Side-chain replacements in a nanobody directed at protein NinG

The target, protein NinG, possibly a single domain of it, has the sequence: MAKRKQLIKKLDTVFSQYIRRRYAKNDVAECFTCGKKDHWKKLQCGHFQSRKHYSTRWDETNCQVQCVGCNMFKGGEQYKFGLKLGEKKAKKLYMLAKQTKKIANFELLEMIEYYKNLNASLTTS

The starting nanobody (VHH) has the sequence: QLQLVESGGGLVQAGGSMRLSCAASRNIIRDSLGWHRQAPGKQRELVAKIIATHIKYADSVKGRFTISRDNTKNTVYLQMNSLKVEDTAVYYCAAWSPSPYRRYWGQGTQVTVSS

Modelled complex:
Amino acid sequence: MAKRKQLIKKLDTVFSQYIRRRYAKNDVAECFTCGKKDHWKKLQCGHFQSRKHYSTRWDETNCQVQCVGCNMFKGGEQYKFGLKLGEKKAKKLYMLAKQTKKIANFELLEMIEYYKNLNASLTTS
Amino acid sequence: QLQLVESGGGLVQAGGSMRLSCAASRNIIRDSLGWHRQAPGKQRELVAKIIATHIKYADSVKGRFTISRDNTKNTVYLQMNSLKVEDTAVYYCAAWSPSPYRRYWGQGTQVTVSS
């Protein structure tokens, strides 16, 4: 339990970093729901389907960069989030979130390695 | 869904070279790619891996083996030089895909190094 919780926390960290950085230009990213631009470190990784669903928690479509205003103070702007994803993707994520996903510890480690290396590649570009 | 098909295995003399290929059924730009091997009576082990631009090798093959990819051909390669009898194994192509998260394996190809 403690070891697994630590792995989930580490994966959350590297995954969030990737989501906030992947479309950034000169370290500036744009909030998916309102368009506010800020340094990626000041932005958050917002979830369309809740983080409690391990089938979508680290899904690259379910997660988009959001400002604090949209993500924390406007409930994640879920209506606008869904509109920007489009009906097809939103329905697919809704269905996927209902599925139970069992992720072994070694799979969490592989995912951590994957996003660590993607983040490192963004730095060298 | 992703299918991986290895080719290029066979019999080679110690000191020789061999190139393995792995054809993917779709583009592999977003996948983590690698080669694993399993010798008789041993567990499958990582040989080489590509994640984005980062490459890792098992210590036993560093300097002798080179992993590469050709994204236009959806193909992963393993160039094996200075082969040793200890390199004898079934070699498996592997991929890890991020959305949805899944690992894929090829069928394997036998490499036999004779002294």
């Amino acid at each position: 339990m403690a070891k697994r919780k630590q792995l989930i926390k580490k994966l959350d960290t590297v995954f969030s970093q990737y989501i906030r950085r992947r479309y950034a230009k000169n370290d500036v990213a744009e909030c998916f729901t309102c368009g506010k631009k800020d340094h990626w470190k000041k932005l958050q990784c917002g979830h369309f389907q809740s983080r409690k669903h391990y089938s979508t928690r680290w899904d690259e479509t379910n997660c988009q960069v959001q400002c604090v205003g949209c993500n924390m103070f406007k409930g994640g702007e879920q209506y606008k989030f869904g509109l920007k994803l489009g009906e097809k993707k939103a329905k697919k994520l809704y269905m996927l979130a209902k599925q139970t996903k069992k992720i072994a510890n070694f799979e969490l480690l592989e995912m951590i390695e994957y996003y660590k290396n993607l983040n490192a590649s963004l730095t060298t570009s | 869904q992703l299918q991986l098909v290895e080719s290029g295995g066979g019999l080679v003399q110690a000191g020789g070279s061999m190139r393995l290929s792995c054809a993917a059924s779709r583009n592999i730009i977003r996948d983590s790619l690698g080669w694993h091997r399993q010798a008789p009576g041993k567990q499958r082990e990582l040989v080489a891996k590509i994640i984005a631009t980062h490459i890792k090798y098992a210590d036993s093959v560093k300097g002798r083996f080179t992993i590469s990819r050709d994204n236009t051909k959806n193909t992963v390669y393993l160039q094996m030089n200075s082969l040793k009898v200890e390199d004898t194994a079934v070699y498996y192509c592997a991929a890890w895909s991020p959305s949805p998260y899944r690992r894929y394996w090829g069928q394997g190809t036998q490499v036999t190094v004779s002294s």

The site has two parts. A target helix presents the acidic Glu107, Glu110 and Glu113 among Phe106, Met111, Tyr114, Asn117 and Leu118. Beside it lie target loops bearing Tyr54 to Glu60, Lys101 and Ile103. The nanobody's CDR2 faces the helix, while CDR1 and CDR3 reach both parts. Residues are numbered sequentially along each chain, not by an antibody scheme. All structures and effects on binding are computed predictions, not measurements. Each variant is built on, and compared with, the best design so far, called the current lead.

The first variant changes Arg103 to Tyr in CDR3 and is predicted to bind better. The arginine forms a salt bridge with target Glu110. The tyrosine hydrogen-bonds to that glutamate and also lies against it, Phe106 and Glu107, while binder Ser32, Lys49 and Trp96 gain contacts with Glu110. The ring probably helps by covering more of the helix while Lys49 takes over the charge pairing. This variant becomes the current lead.

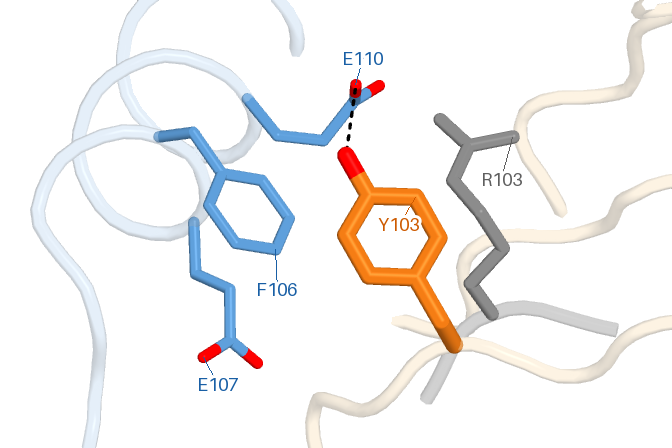
Arg103 to Tyr beside target Phe106, Glu107 and Glu110, with the old side chain gray, the new one orange and target residues blue. These views use one predicted model apiece and draw its polar contacts as dashes; the discussion ignores those that don't recur across predictions.

In CDR2, changing Ile51 to Val, Ala52 to Val and Thr53 to Lys is predicted to be advantageous. Val51 keeps the contacts with target Glu113, Tyr114 and Asn117. Where Ala52 only grazes target Leu118, Val52 rests against Tyr114, Asn117 and Leu118. Lys53 just reaches target Ser121, and binder Ser32 loses its hydrogen bond. Added nonpolar contact at position 52 is a plausible contributor, but no replacement is tested alone. All three pass into the current lead.

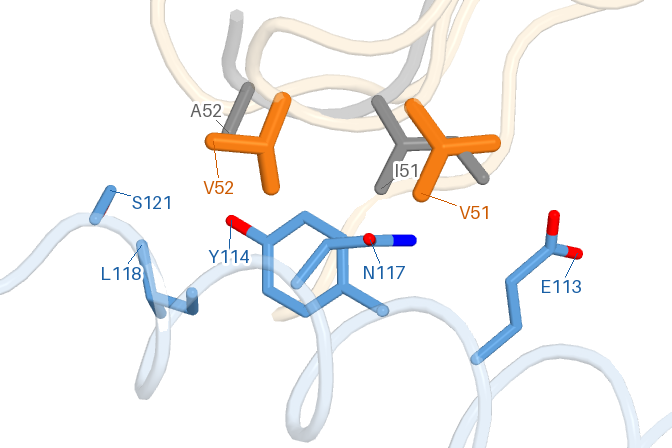
Ile51 to Val and Ala52 to Val, with target Glu113, Tyr114, Asn117 and Leu118.

Returning Tyr103 to Arg is predicted to be damaging. The arginine recovers its salt bridge with target Glu110, but the ring's packing disappears, and binder Lys49 and Lys56 each lose a salt bridge. Even on this acidic surface, aromatic coverage appears to be worth more than another positive charge.

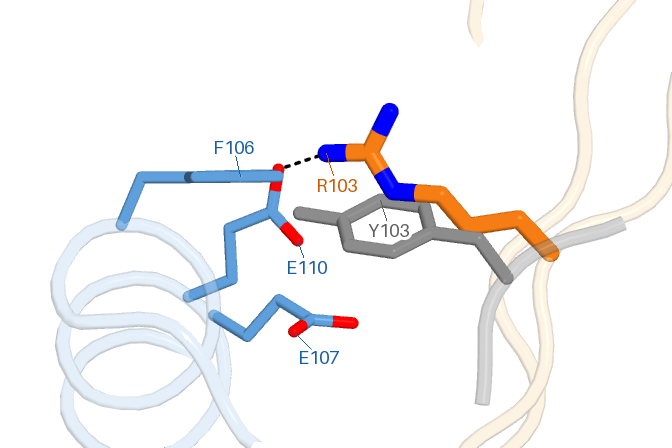
Tyr103 to Arg, with target Phe106, Glu107 and Glu110.

A variant with Pro100 to Glu in CDR3 is predicted to bind far worse. Neither residue makes lasting contact with the target, yet the neighbouring binder Tyr101 loses hydrogen bonds to the backbone of target Ser55 and Thr56. Proline restricts the backbone, so it may hold CDR3 in a shape that positions the tyrosine.

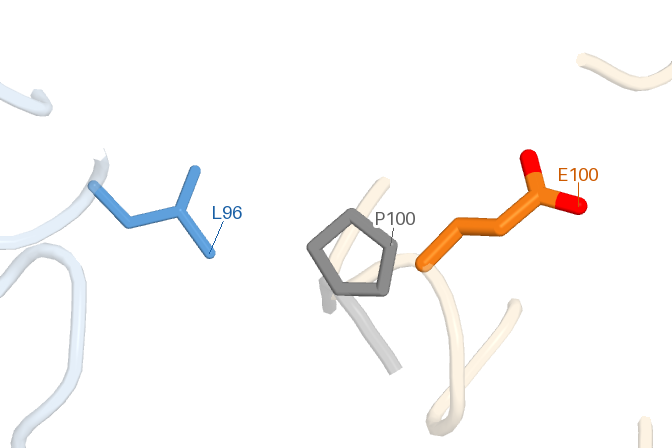
Pro100 to Glu, with target Leu96.

Combining Lys53 to Ala and His54 to Gln in CDR2 with Trp96 to Phe in CDR3 is predicted to be strongly deleterious. Ala53 no longer reaches the target, and Gln54 touches target Asn117 without the histidine's hydrogen bond. Phe96 retains target Glu110 and Met111 but loses Tyr114, and binder Tyr101 gives up its bonds to the backbone of target Tyr54, Ser55 and Thr56. Several losses may add up here.

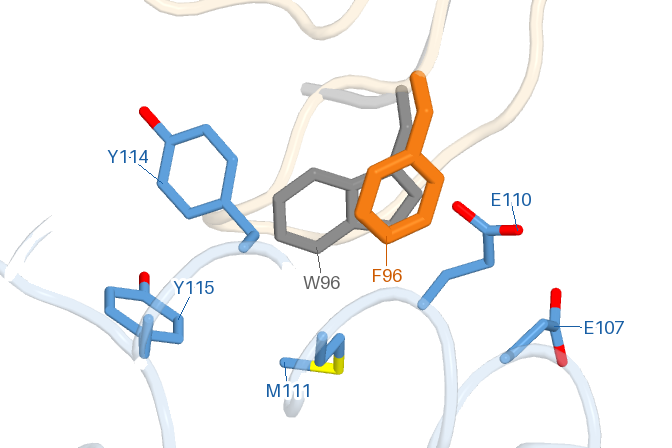
Trp96 to Phe, with target Glu110, Met111 and Tyr114.

The next variant carries Ile29 to Ala in CDR1, with Trp96 to Phe and Tyr101 to Ala in CDR3, and is predicted to bind worse. Position 29 has no stable target contact in either form. In the current lead, Tyr101 hydrogen-bonds to the target backbone from Tyr54 to Trp58 and nestles among target Trp58, Asp59, Lys101, Ile103 and Met111. Alanine keeps only the Met111 contact and a main-chain bond to Lys101. Phe96 again loses target Tyr114, so the cost may be shared.

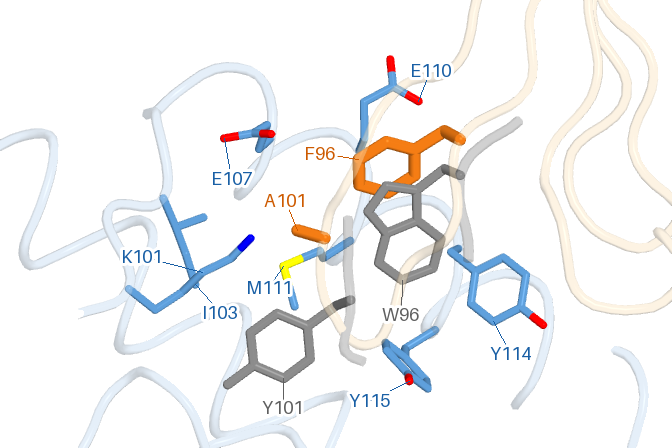
Tyr101 to Ala and Trp96 to Phe, with target Lys101, Ile103, Met111 and Tyr114.

Together, Ser32 to Thr in CDR1, Ile55 to Thr in CDR2 and Trp96 to Phe are predicted to be damaging. Position 32 only brushes target Glu110 and Tyr114 either way, and position 55 stays clear of the target. The losses echo an earlier Phe96 variant: position 96 leaves Tyr114, and binder Tyr101 sheds some of its bonds to the target loop.

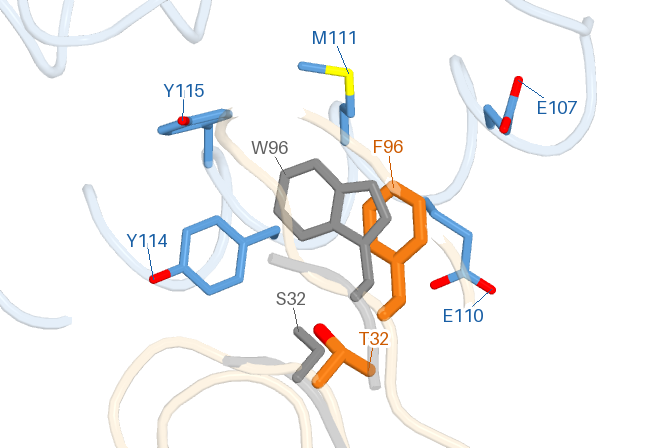
Trp96 to Phe and Ser32 to Thr, with target Glu110, Met111 and Tyr114.

With Arg30 to Trp in CDR1, and Ser99 to Met and Arg102 to Gly in CDR3, the nanobody is predicted to bind worse. Trp30 keeps a main-chain bond to target Tyr114 but lacks the arginine's side-chain bond to it and the salt bridge with target Glu60. Met99 leans on Glu60 without balancing its charge, position 102 remains marginal, and binder Tyr103 loses its hydrogen bond. The lost polar contacts may explain the result, as may a loop loosened by glycine.

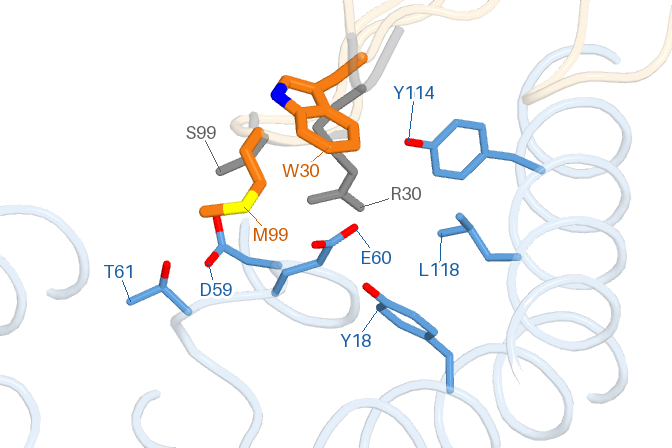
Arg30 to Trp and Ser99 to Met, with target Asp59, Glu60 and Tyr114.

On its own, Ile55 to Thr is predicted to be neutral. Neither side chain engages the target, and new contacts from binder Trp96 to target Glu107 and binder Ser99 to target Asp59 bring no evident benefit. The current lead keeps Ile55.

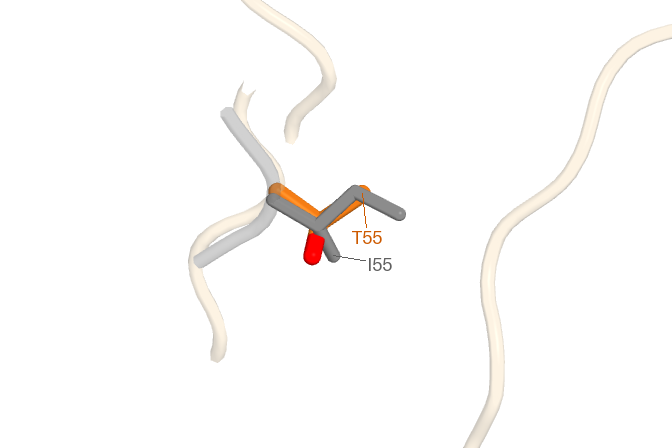
Ile55 to Thr, with no target residue near enough to be drawn.

The single replacement Trp96 to Phe is predicted to be deleterious. The smaller ring still meets target Glu110 and Met111 but not Tyr114, and binder Tyr101 loses its bonds to target Tyr54, Ser55 and Thr56. The indole seems both to span the helix surface and to support the placement of CDR3. This replacement could therefore account for part of the cost in the earlier variants containing it.

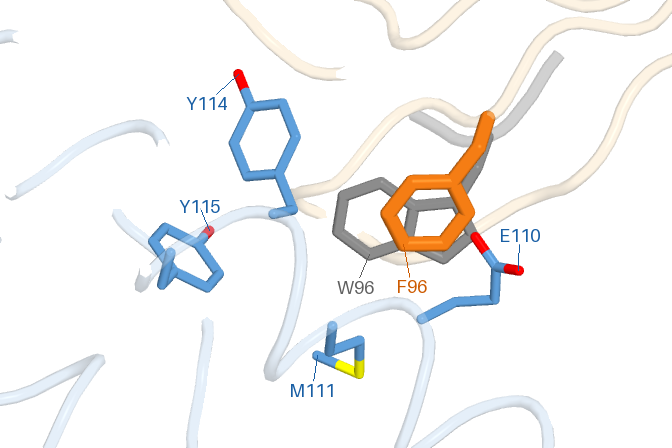
Trp96 to Phe, with target Glu110, Met111, Tyr114 and Tyr115.

When His54 to Ser and Tyr101 to Arg accompany Trp96 to Phe, the variant is predicted to bind worse. Ser54 scarcely reaches target Asn117. Arg101 forms a salt bridge with target Glu107 and bonds to the backbone of target Lys102, but abandons the loop around Trp58. With Phe96 present, the arginine's own effect cannot be separated.

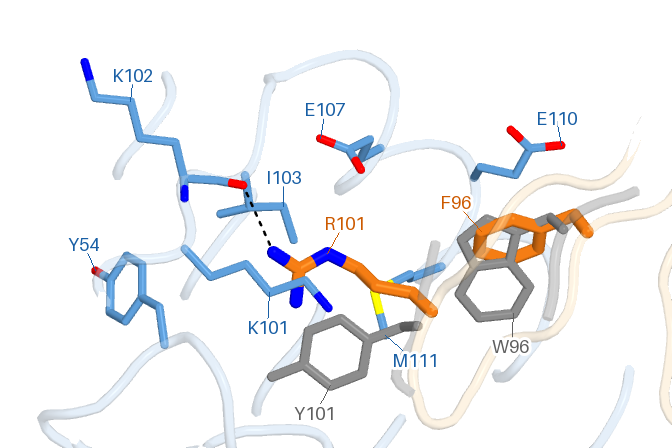
Tyr101 to Arg and Trp96 to Phe, with target Lys102, Ile103, Glu107 and Met111.

Changing Val51 to Met, Val52 to Trp and Ser99 to Tyr is predicted to be severely damaging. Met51 loses target Glu113, Trp52 meets the same helix residues as the valine, and Tyr99 only skims the target loop. These modest differences do not explain so large an effect, although crowding in CDR2 is possible.

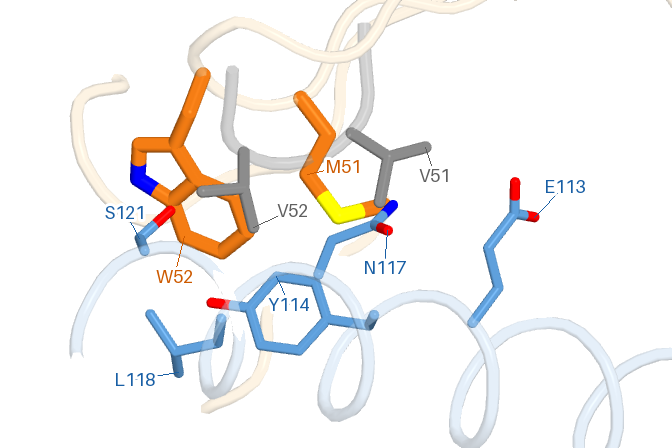
Val52 to Trp and Val51 to Met, with target Glu113, Tyr114, Asn117 and Leu118.

A variant bearing Val51 to Gly, Arg102 to Ile and Tyr103 to Arg is predicted to bind much worse. Glycine forfeits all the valine's helix contacts, while position 102 stays peripheral. Arg103 pairs with target Glu110 and touches Phe106 but loses Glu107. The penalty exceeds that of Arg103 alone, perhaps because of the gap left at position 51.

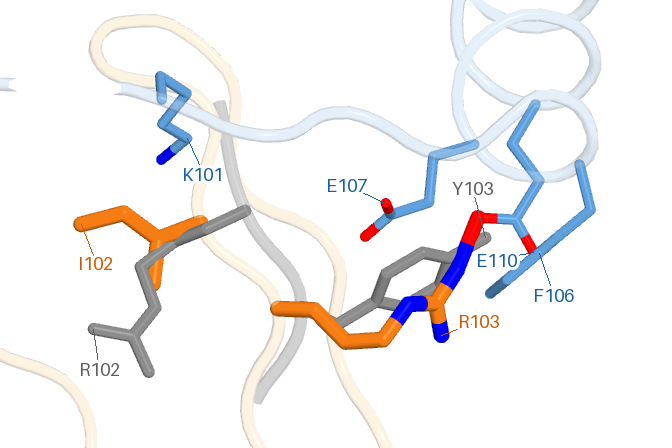
Tyr103 to Arg and Arg102 to Ile, with target Lys101, Phe106, Glu107 and Glu110.

The replacement Tyr101 to Phe is predicted to be highly deleterious. Only a hydroxyl is removed, and the ring still lies against target Lys101, Ile103 and Met111. However, every bond to the target backbone from Tyr54 to Trp58 vanishes, along with the packing against Trp58 and Asp59. The hydroxyl evidently ties CDR3 to this loop. The contacts do not explain why the earlier variant containing Ala101 suffers less.

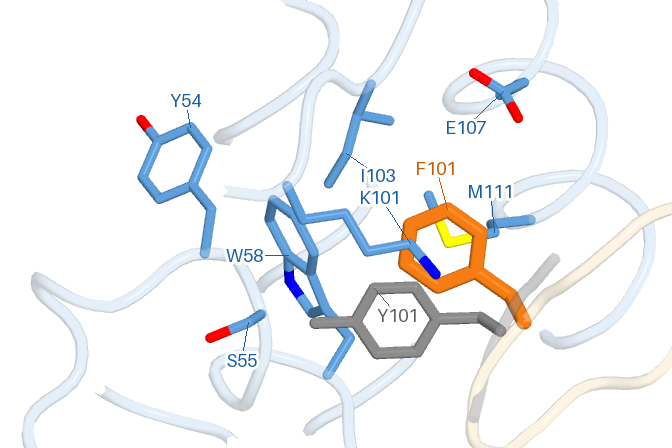
Tyr101 to Phe, with target Tyr54, Ser55, Trp58, Lys101, Ile103 and Met111.

In CDR2, Lys53 to Arg is predicted to be tolerated, with essentially no change in binding. Arginine preserves the charge and makes fuller contact with target Ser121, but this edge of the site appears to contribute little. The current lead retains Lys53.

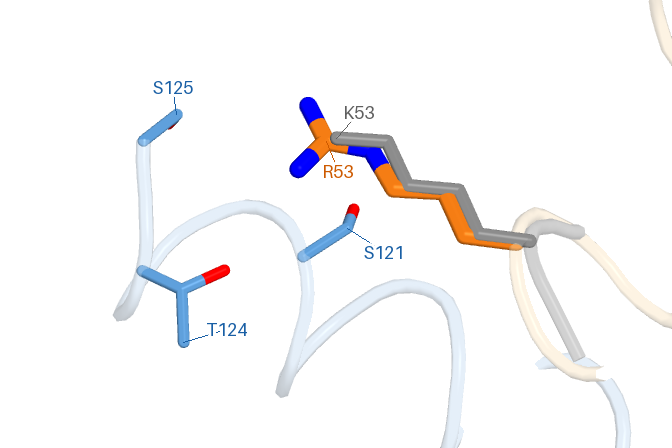
Lys53 to Arg, with target Ser121, Thr124 and Ser125.

Introducing Val51 to Arg, Lys56 to Tyr and Tyr101 to Met gives a variant predicted to bind far worse. Arg51 gains a salt bridge with target Glu110 but leaves Tyr114, and target Glu113 loses its pairings with binder Lys49 and Lys56. Met101 preserves some packing but has no hydroxyl to offer the target loop. The new charge pair apparently cannot offset these losses.

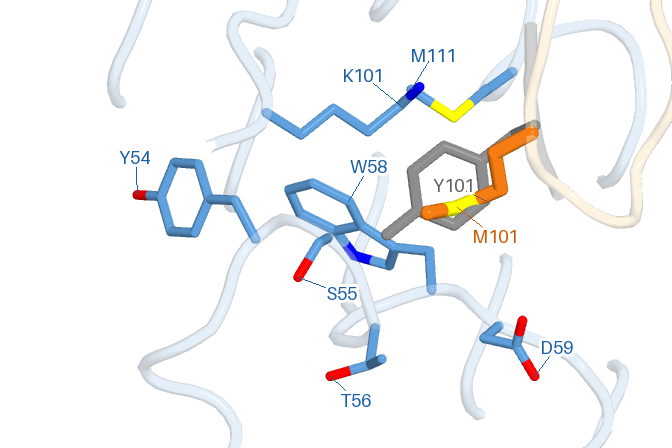
Tyr101 to Met, with target Tyr54, Ser55, Thr56, Trp58, Lys101 and Met111.

The combination of Val51 to Trp, His54 to Ser and, in CDR3, Pro98 to Val is predicted to be damaging. Trp51 reaches target Leu118 and bonds to the backbone of Tyr114, and Val98 adds contact with target Tyr115. Meanwhile binder Val52 loses Tyr114, Ser54 lacks the hydrogen bond to target Asn117, and binder Tyr101 loses its bonds to target Tyr54 and Ser55. The new contacts seem to displace more useful ones.

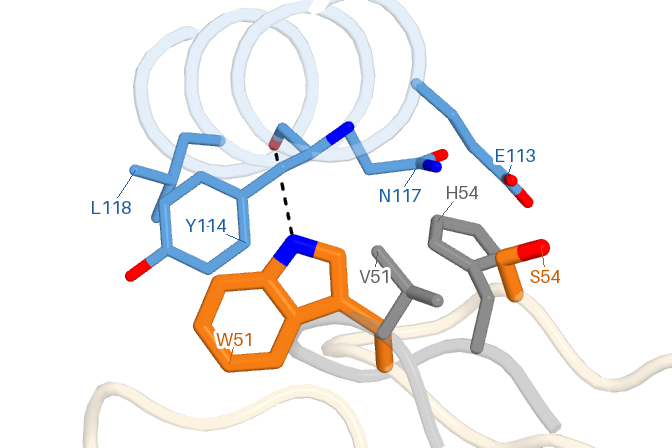
Val51 to Trp and His54 to Ser, with target Glu113, Tyr114, Asn117 and Leu118.

Changing Trp96 to Leu is predicted to be strongly deleterious. Leucine loses target Met111 and Tyr114 and only grazes Glu110, and binder Tyr101 again loses bonds to the target loop. The predicted order, tryptophan above phenylalanine above leucine, suggests that this position needs a broad aromatic surface.

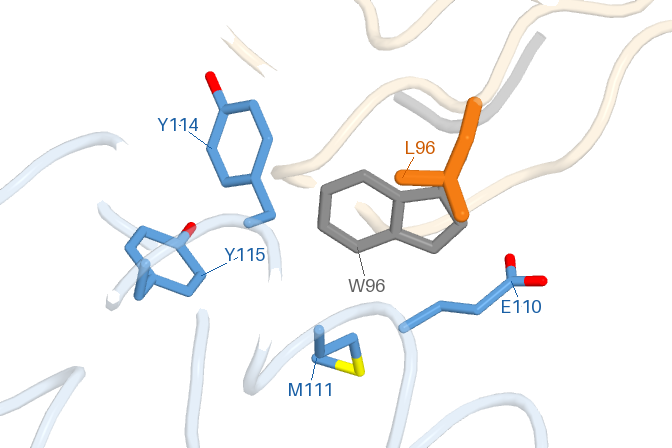
Trp96 to Leu, with target Glu110, Met111, Tyr114 and Tyr115.

The best design overall is thus the second variant, carrying Ile51 to Val, Ala52 to Val, Thr53 to Lys and Arg103 to Tyr. It is predicted to bind far better than the starting nanobody, and its interface is modelled with confidence.

Its sequence is: QLQLVESGGGLVQAGGSMRLSCAASRNIIRDSLGWHRQAPGKQRELVAKIVVKHIKYADSVKGRFTISRDNTKNTVYLQMNSLKVEDTAVYYCAAWSPSPYRYYWGQGTQVTVSS

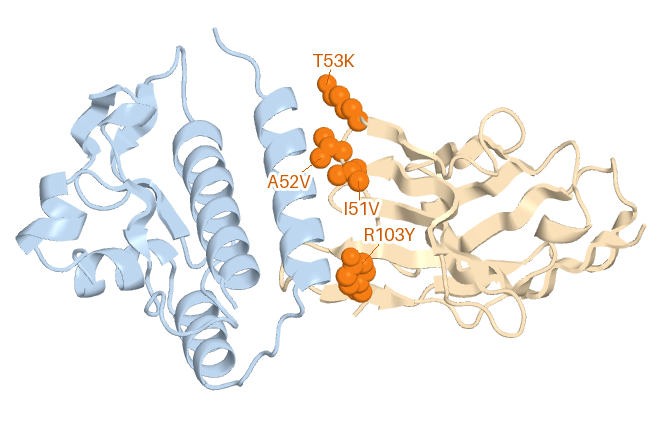
The final complex, with the target pale blue, the nanobody pale orange and side chains that differ from the start as orange spheres.

Against this target, the predictions favor three aromatic residues in the binder's CDR3: Trp96 across target Glu110, Met111 and Tyr114, Tyr101 with its hydroxyl at the target loop backbone, and Tyr103 against target Phe106, Glu107 and Glu110. In CDR2 they favor compact nonpolar side chains at positions 51 and 52, with His54 bonding to target Asn117. Binder Arg30, Lys49 and Lys56 supply positive charges for target Glu60, Glu110 and Glu113, although none is tested alone. Binder positions 53 and 55 accept the single replacements tried. The predictions argue against shrinking Trp96, removing the Tyr101 hydroxyl, restoring Arg103 or putting glutamate in place of Pro100 and, on the weaker evidence of combined replacements, against glycine at position 51 or bulky side chains at 51 and 52.